# Side-chain changes in a minibinder against a MaoC-like domain protein

The binder covers a largely hydrophobic surface on a MaoC-like domain-containing protein from Hyphomicrobiales. Helices supply much of this surface, presenting aromatic, aliphatic and sulfur-containing side chains, and beside them runs a loop rich in proline and glycine. The binder is a 63-residue miniprotein that meets the site mainly through three β-strands and a helix.

Target sequence: MTQTFFSRLQPGMRLELGSYTFEAEAIKTFARQFDPQPFHLDETAAEQSHFGRLCASGWHCCAVFMKLYVRNGETALREAMGWTGAMPDRGPSPGFRDLKWLRPTYAGDTLAYRSTLLAARASQSRPGWGLMQSEIEATNQNDESVMRFVSTVFISTR

Starting binder sequence: GLSFEERMKAIEKAKNLAKKKGLETIEPMVVFNEKTGKIFVLLLVKRPGSDELFPKLYTFQKQ

The two are predicted to dock like this:
């Protein structure tokens, strides 16, 4: 019996997606475009805010996850699973749930991103498709959790 | 929450906006704020012929 990608998914599998250091200029560049709050743009304003120091937009932290996943995700999955076959077709993402920014990401911080498989099950309403549910977590250089959410993806069960 | 169709419509709108600027779309992430009714589409894009990936954030209001 030929194993499929879907049949090899095991809850608890972890993907190490890589790390990224948030430099002040990158923080400001992102914020100017997408989240122009004073505490993401200016050190003095940030010092006067509840954050205390220049910090990245939470959306910037999410964007870094997406870059790391696009660049490293397939390799990480193949290594975690020992999978050498074709990658499954992916369906539309149902979205992200329970997104929490648990701590600020300050200028100079390095975030490490990981994905932990929570569940994989065949869809009853979409034959030939399964749901792959993962917890995404980013931790800083002090091993403190900064961001967490649950991602759900449709993938082929073939 | 958002229905599947509402989510896909938001993704389509964001992709169309990016394509009007000549960008190739790579990956979407959709987040819905129940309290405000705002839909956030974080879309990873690139320019043709470039390996540089960069984000675009689009905000829509749920009707």
């Amino acid at each position: 019996m030929t194993q499929t990608f879907f049949s090899r998914l095991q809850p608890g599998m972890r993907l190490e997606l890589g790390s990224y250091t948030f430099e002040a200029e990158a923080i400001k560049t992102f914020a100017r475009q997408f989240d122009p709050q004073p505490f993401h743009l200016d050190e003095t304003a940030a010092e006067q805010s509840h954050f205390g120091r220049l910090c990245a937009s939470g959306w910037h932290c999410c964007a870094v996850f997406m870059k790391l996943y696009v660049r490293n995700g397939e390799t990480a999955l193949r290594e975690a699973m020992g999978w050498t076959g074709a990658m499954p077709d992916r369906g539309p993402s149902p979205g992200f749930r329970d997104l929490k920014w648990l701590r600020p990401t300050y200028a100079g911080d390095t975030l490490a991103y990981r994905s932990t498989l929570l569940a994989a099950r065949a869809s009853q309403s979409r034959p030939g498709w399964g749901l792959m549910q993962s917890e995404i977590e980013a931790t800083n250089q002090n091993d403190e959790s900064v961001m967490r959410f649950v991602s759900t993806v449709f993938i082929s069960t073939r | 929450g958002l229905s599947f169709e509402e989510r896909m419509k938001a993704i389509e709108k964001a992709k169309n906006l990016a394509k009007k600027k000549g960008l190739e779309t790579i990956e979407p992430m959709v987040v819905f704020n129940e309290k405000t009714g705002k839909i956030f589409v974080l879309l990873l894009v690139k320019r043709p012929g470039s390996d540089e990936l960069f984000p675009k954030l689009y905000t829509f209001q749920k009707q």

The helical part of the target site comprises F30, F34, W59, C62, A63, M66, K67 and V70. Loop residues R90, P92 to F96 and L99 complete it, together with F149 from a strand. Each mutant carries a single change to the binder and is compared with the working design, the best sequence found up to that point. All structures and effects described here are computational predictions assessed at the interface, and none is an experimental measurement.

## K to V at position 56

Changing K to V at position 56, in the binder's third strand, is predicted to strengthen binding. The lysine rests against target F34 and the valine does the same, so the contacts alone do not explain the gain. Valine is β-branched and well suited to an extended backbone, and it may steady the strand that carries the neighbouring interface residues P55 and L57. The change enters the working design.

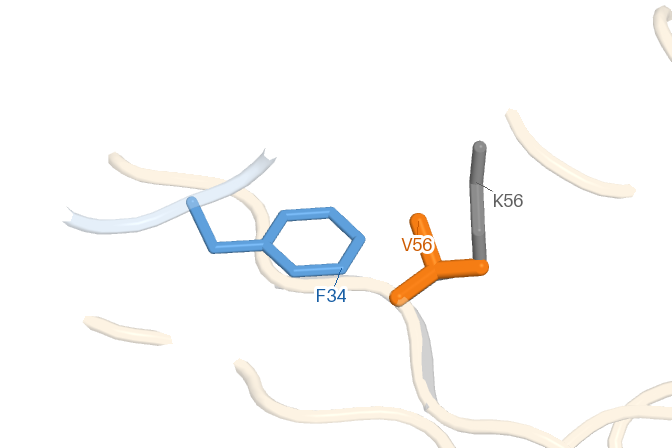
K to V at position 56 beside target F34, with the old side chain in gray, the new one in orange and the target residue in blue. These views use one predicted model apiece and draw its polar contacts as dashes; the text goes by what most predictions agree on, which may be fewer bonds.

## L to F at position 53

A large predicted loss follows the change of L to F at position 53, in a binder loop. The leucine forms a backbone hydrogen bond to target K67, whereas the mutant cannot be placed reliably on the target. A rigid aromatic ring may be hard to accommodate while the loop holds its hydrogen-bonding position. L53 is retained.

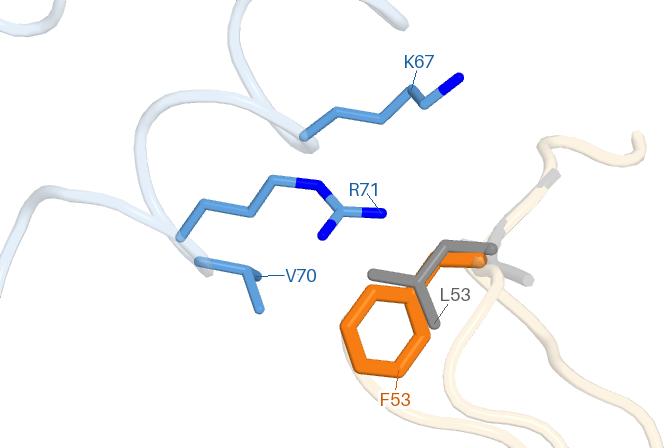
L to F at position 53, with target K67, V70 and R71.

## L to V at position 57

The change of L to V at position 57, in the third strand, is predicted to be strongly deleterious. Leucine lies against the aromatic rings of target F34 and W59, and with valine no dependable model of the complex emerges. Although valine suits a strand, it is a carbon shorter and probably cannot reach these rings as leucine does. The working design keeps L57.

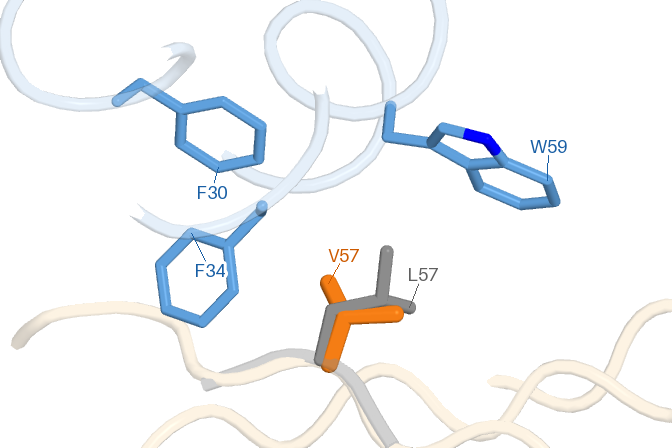
L to V at position 57, with target F30, F34 and W59.

## L to F at position 42

Predicted affinity decreases sharply on changing L to F at position 42, in the second strand. The leucine fits against C62, A63 and M66 on a target helix, but the mutant's binding arrangement is uncertain. Small side chains such as cysteine and alanine let a sheet approach a helix closely, which may leave too little room for a phenyl ring. The change is discarded.

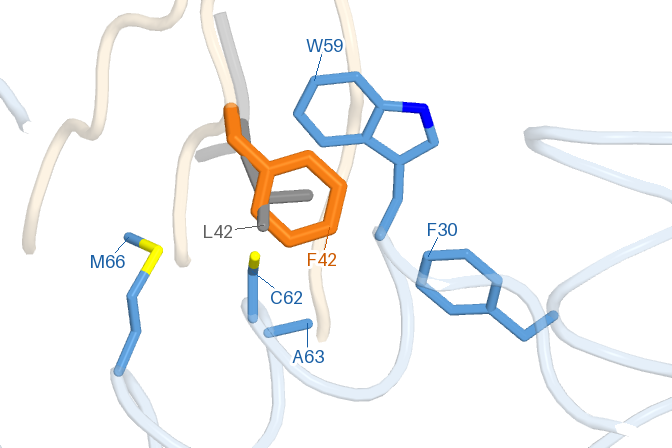
L to F at position 42, with target F30, W59, C62, A63 and M66.

## L to F at position 44

The mutant with L to F at position 44, further along the second strand, underperforms in silico by a wide margin. L44 contacts target M66, K67 and V70, where the methylene groups of the lysine can extend the nonpolar surface. Phenylalanine yields no trustworthy placement of the binder. Since both side chains are hydrophobic, size or shape is the likelier difficulty, and leucine stays.

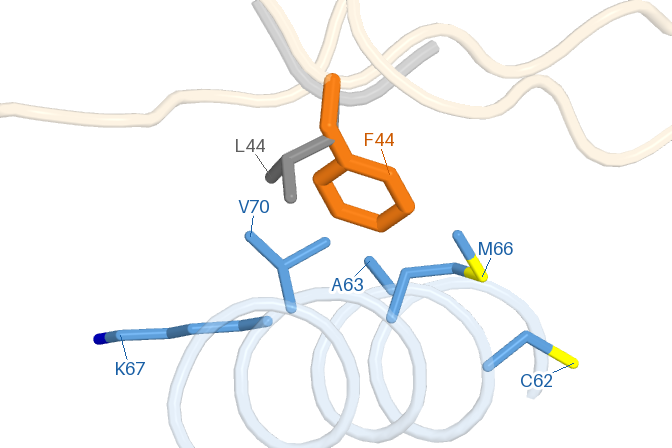
L to F at position 44, with target C62, A63, M66, K67 and V70.

## F to M at position 40

Changing F to M at position 40, also in the second strand, is predicted to weaken binding. Methionine preserves the contact that phenylalanine makes with target W59, while elsewhere binder F4 loses its contact with target P92. A flexible thioether chain probably matches the broad indole of tryptophan less well than a flat ring does, and the binder may sit a little differently as a result. F40 remains in place.

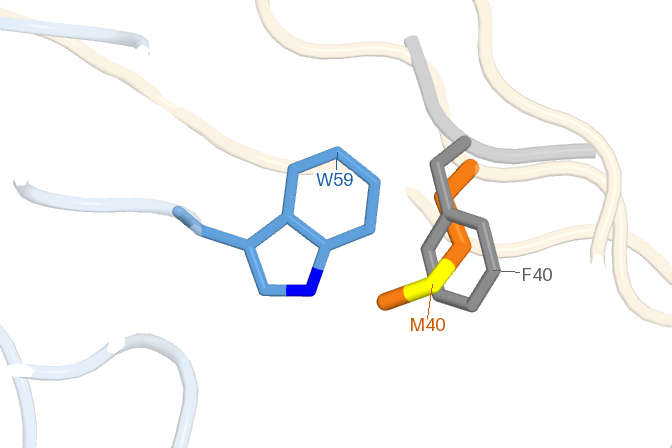
F to M at position 40, with target W59.

## L to Y at position 53

The change of L to Y at loop position 53 gives a predicted loss. Tyrosine lies against target V70, but the backbone hydrogen bond to target K67 disappears. Other contacts shift too: binder F4 moves from target P92 to F154, binder I26 leaves target V70, and binder V30 gains a main-chain hydrogen bond with the backbone of target F96.

Taken with the phenylalanine mutant, this suggests that an aromatic ring here disturbs the seating of the binder, although it is unclear why tyrosine is the less damaging. The working design keeps L53.

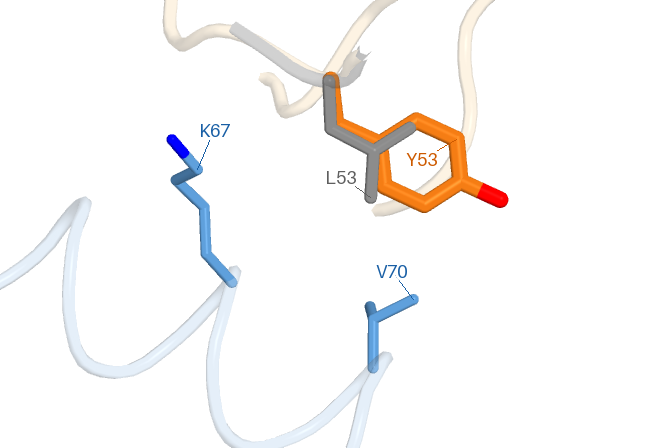
L to Y at position 53, with target K67 and V70.

## V to Y at position 30

Changing V to Y at position 30, in the first strand, is predicted to weaken binding severely. The valine only grazes target F96, yet the tyrosine mutant has no well-defined bound position. So marginal a contact hardly accounts for the result. Because side chains alternate along a strand and binder M29 and V31 both face the target, the bulky tyrosine may instead disrupt packing on the other face of the sheet. V30 is kept.

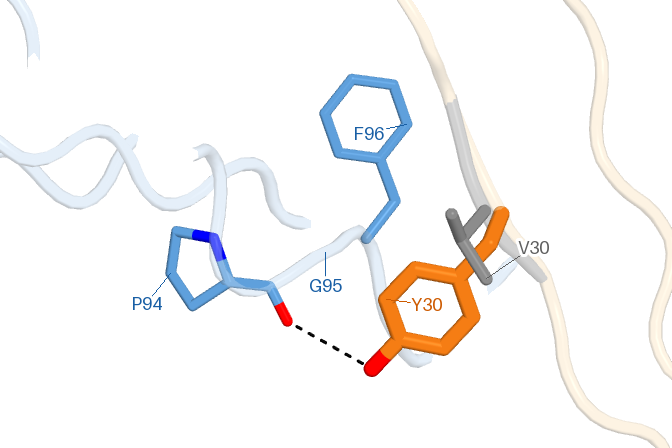
V to Y at position 30, with target P94, G95 and F96.

## L to Y at position 42

For L to Y at position 42, the predicted loss is large. As with phenylalanine, the fit of this second-strand leucine against target C62, A63 and M66 gives way to a complex that cannot be modelled with confidence. The shared outcome points to the bulk of the ring more than to the tyrosine hydroxyl. Leucine is again retained.

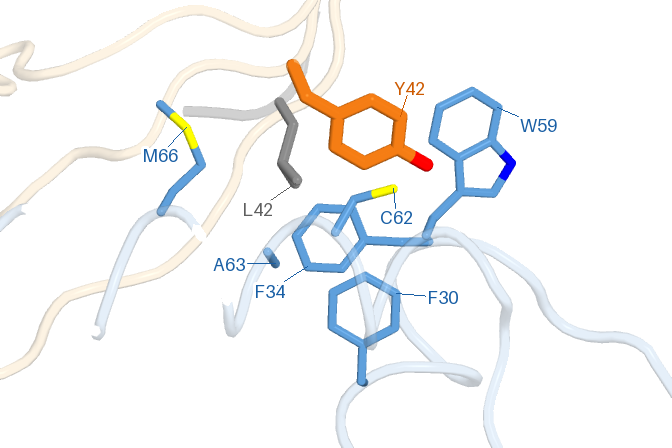
L to Y at position 42, with target F30, F34, W59, C62, A63 and M66.

## F to L at position 40

Predicted affinity decreases steeply with F to L at position 40. The phenylalanine meets target W59, whereas the leucine mutant finds no convincing orientation on the target. Both nonaromatic replacements thus underperform in silico, consistent with a preference for ring-against-ring packing. Methionine may be the milder of them because its longer, more flexible chain can still reach the tryptophan. The working design keeps F40.

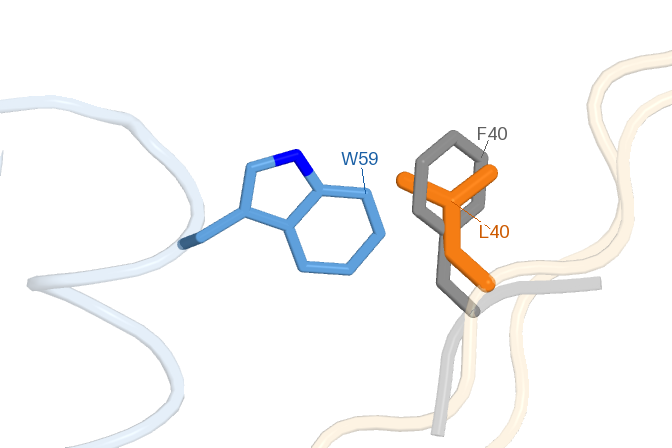
F to L at position 40, with target W59.

## A to P at position 18

Changing A to P at position 18, in the binder's helix, produces a large predicted gain. Neither residue makes a persistent contact with the target. Elsewhere, contacts are only lost: binder F4 with target P94, binder M8 with target P92, and binder I26 with target V70. The contacts therefore do not explain the improvement.

Proline lacks an amide hydrogen and usually bends or ends a helix, so it might alter how this helix sits against the sheet, but that is conjecture. P18 joins V56 in the working design.

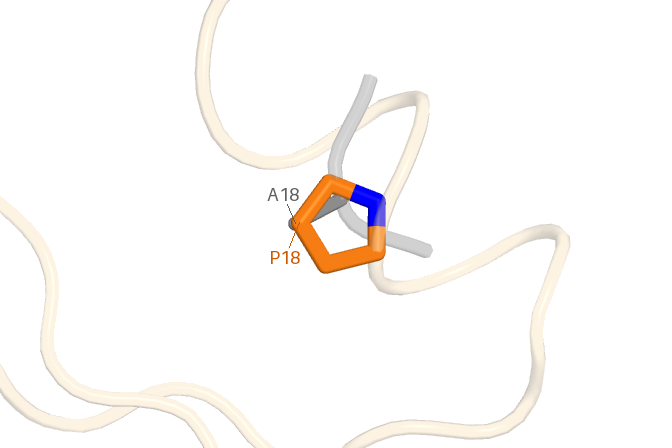
A to P at position 18, with no target residue near enough to be drawn.

## P to V at position 28

The mutant with P to V at position 28, in the first strand, outperforms the working design in silico. Both residues only brush target M66 and F96, and the differences appear elsewhere. Binder I26 regains target V70 and binder E27 settles against target M66, while binder V56 draws back from target F34.

Valine supplies the backbone amide hydrogen that proline lacks and favors β structure, so a more regular strand may present its neighbours better. V28 is carried forward with P18 and V56.

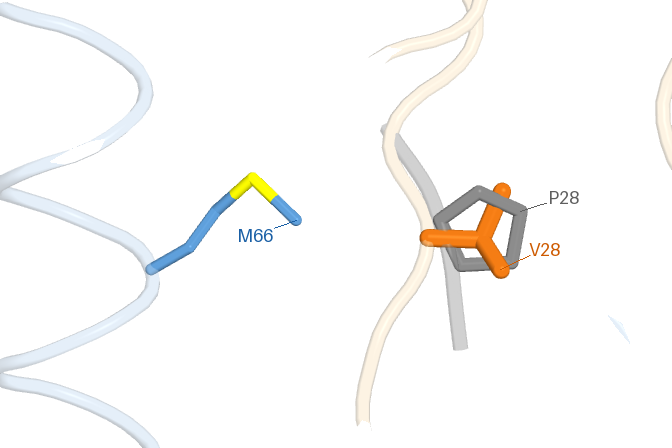
P to V at position 28, with target M66.

## K to R at position 19

The change of K to R at position 19, in the helix, is predicted to be neutral. Neither side chain engages the target consistently, and although binder V56 returns to target F34, no clear advantage results. This is unsurprising for an exchange of long, positively charged residues outside the interface. K19 stays in the working design.

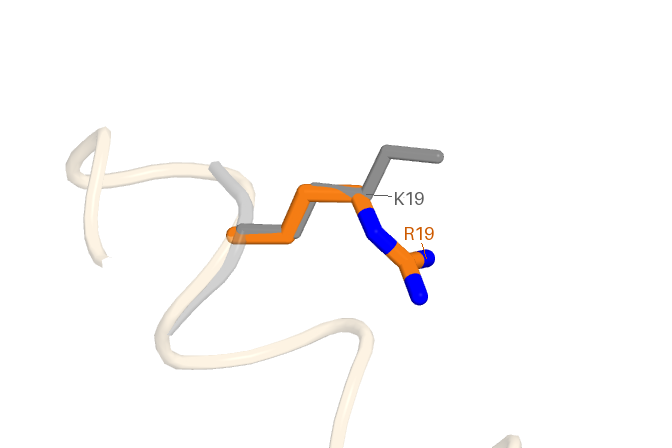
K to R at position 19, with no target residue near enough to be drawn.

## R to M at position 7

Predicted affinity decreases with R to M at position 7, early in the helix. In the working design, arginine hydrogen-bonds to the backbone of target S93 and P94 and lies along P94 and G95. Methionine keeps only the nonpolar contact with P94. It resembles the aliphatic stem of arginine but has no side-chain donor for the loop's carbonyl groups, which probably accounts for the loss. R7 is retained.

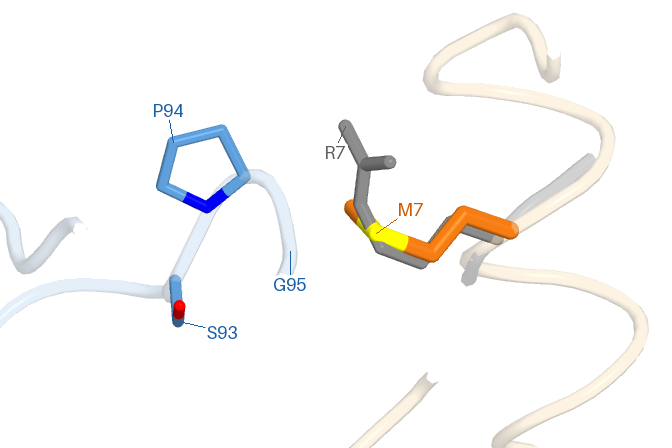
R to M at position 7, with target S93, P94 and G95.

## R to E at position 7

Changing R to E at position 7 is predicted to be deleterious. Glutamate still touches target P94, but the hydrogen bonds to the S93 and P94 backbone are gone, as is the contact with G95. A carboxylate is polar, yet it cannot donate hydrogen bonds to carbonyl oxygens. Since neutral methionine also underperforms, the missing donor is a more economical explanation than charge reversal alone. The change is not adopted.

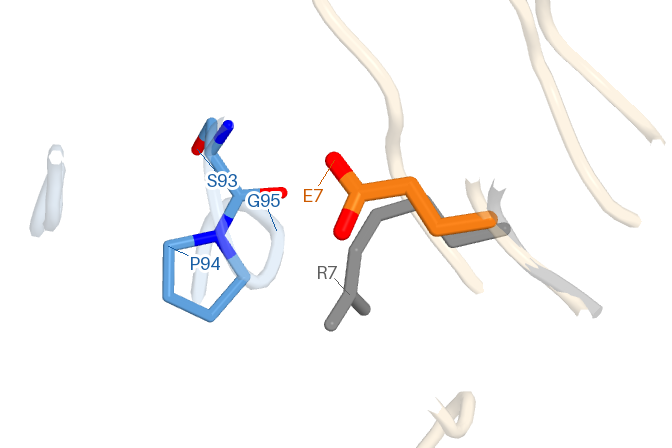
R to E at position 7, with target S93, P94 and G95.

## V to A at position 56

The mutant with V to A at position 56, in the third strand, underperforms in silico. Valine makes only glancing contact with target F34 in the working design, whereas alanine sits against it, so this contact does not explain the outcome. Valine has a higher strand propensity than either alanine or lysine, and a role in supporting the backbone would fit both comparisons at this position. V56 is kept.

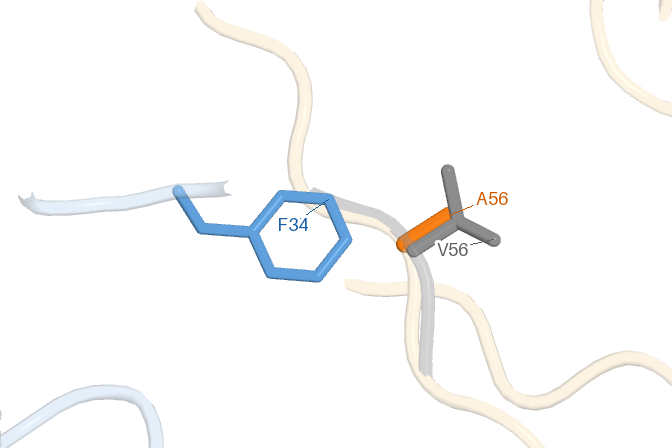
V to A at position 56, with target F34.

## The final design and the preferences of the target

The best design combines K to V at position 56, A to P at position 18 and P to V at position 28. It shows a large predicted gain over the starting binder, and its interface is modelled with confidence.

Final binder sequence: GLSFEERMKAIEKAKNLPKKKGLETIEVMVVFNEKTGKIFVLLLVKRPGSDELFPVLYTFQKQ

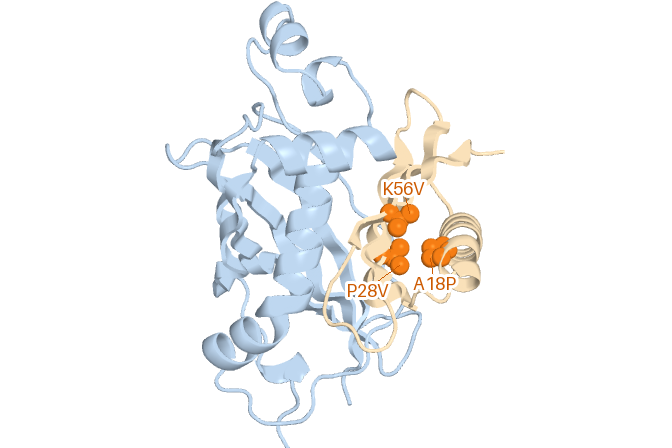
The whole final complex, with the target in pale blue, the binder in pale orange and the side chains that differ from the start as orange spheres.

In this model, the binder's sheet carries most of the interface. On the first strand, I26 meets target V70, E27 forms a salt bridge with target R90, M29 lies among target C62, M66, F96 and F149, and V31 contacts target W59 and L99. Binder P55 adds contacts with target F30 and A63, and F4 and M8 of the helix both rest on target P92. These binder positions are not varied, so their best side chains remain unknown.

Among the positions tested, the predictions favor leucine at 42, 44 and 53 along the target helix spanning C62 to V70, leucine at 57 to reach target F34 and W59, and an aromatic ring at 40 against W59. At position 7 they favor arginine, a long hydrogen-bond donor for the backbone of the target loop. Valine at 28 and 56 and proline at 18 appear to help indirectly, perhaps through the binder's own conformation. The predictions argue against aromatic replacements at 30, 42, 44 and 53, a shorter side chain at 57, removal of the ring at 40 and loss of the donor at 7.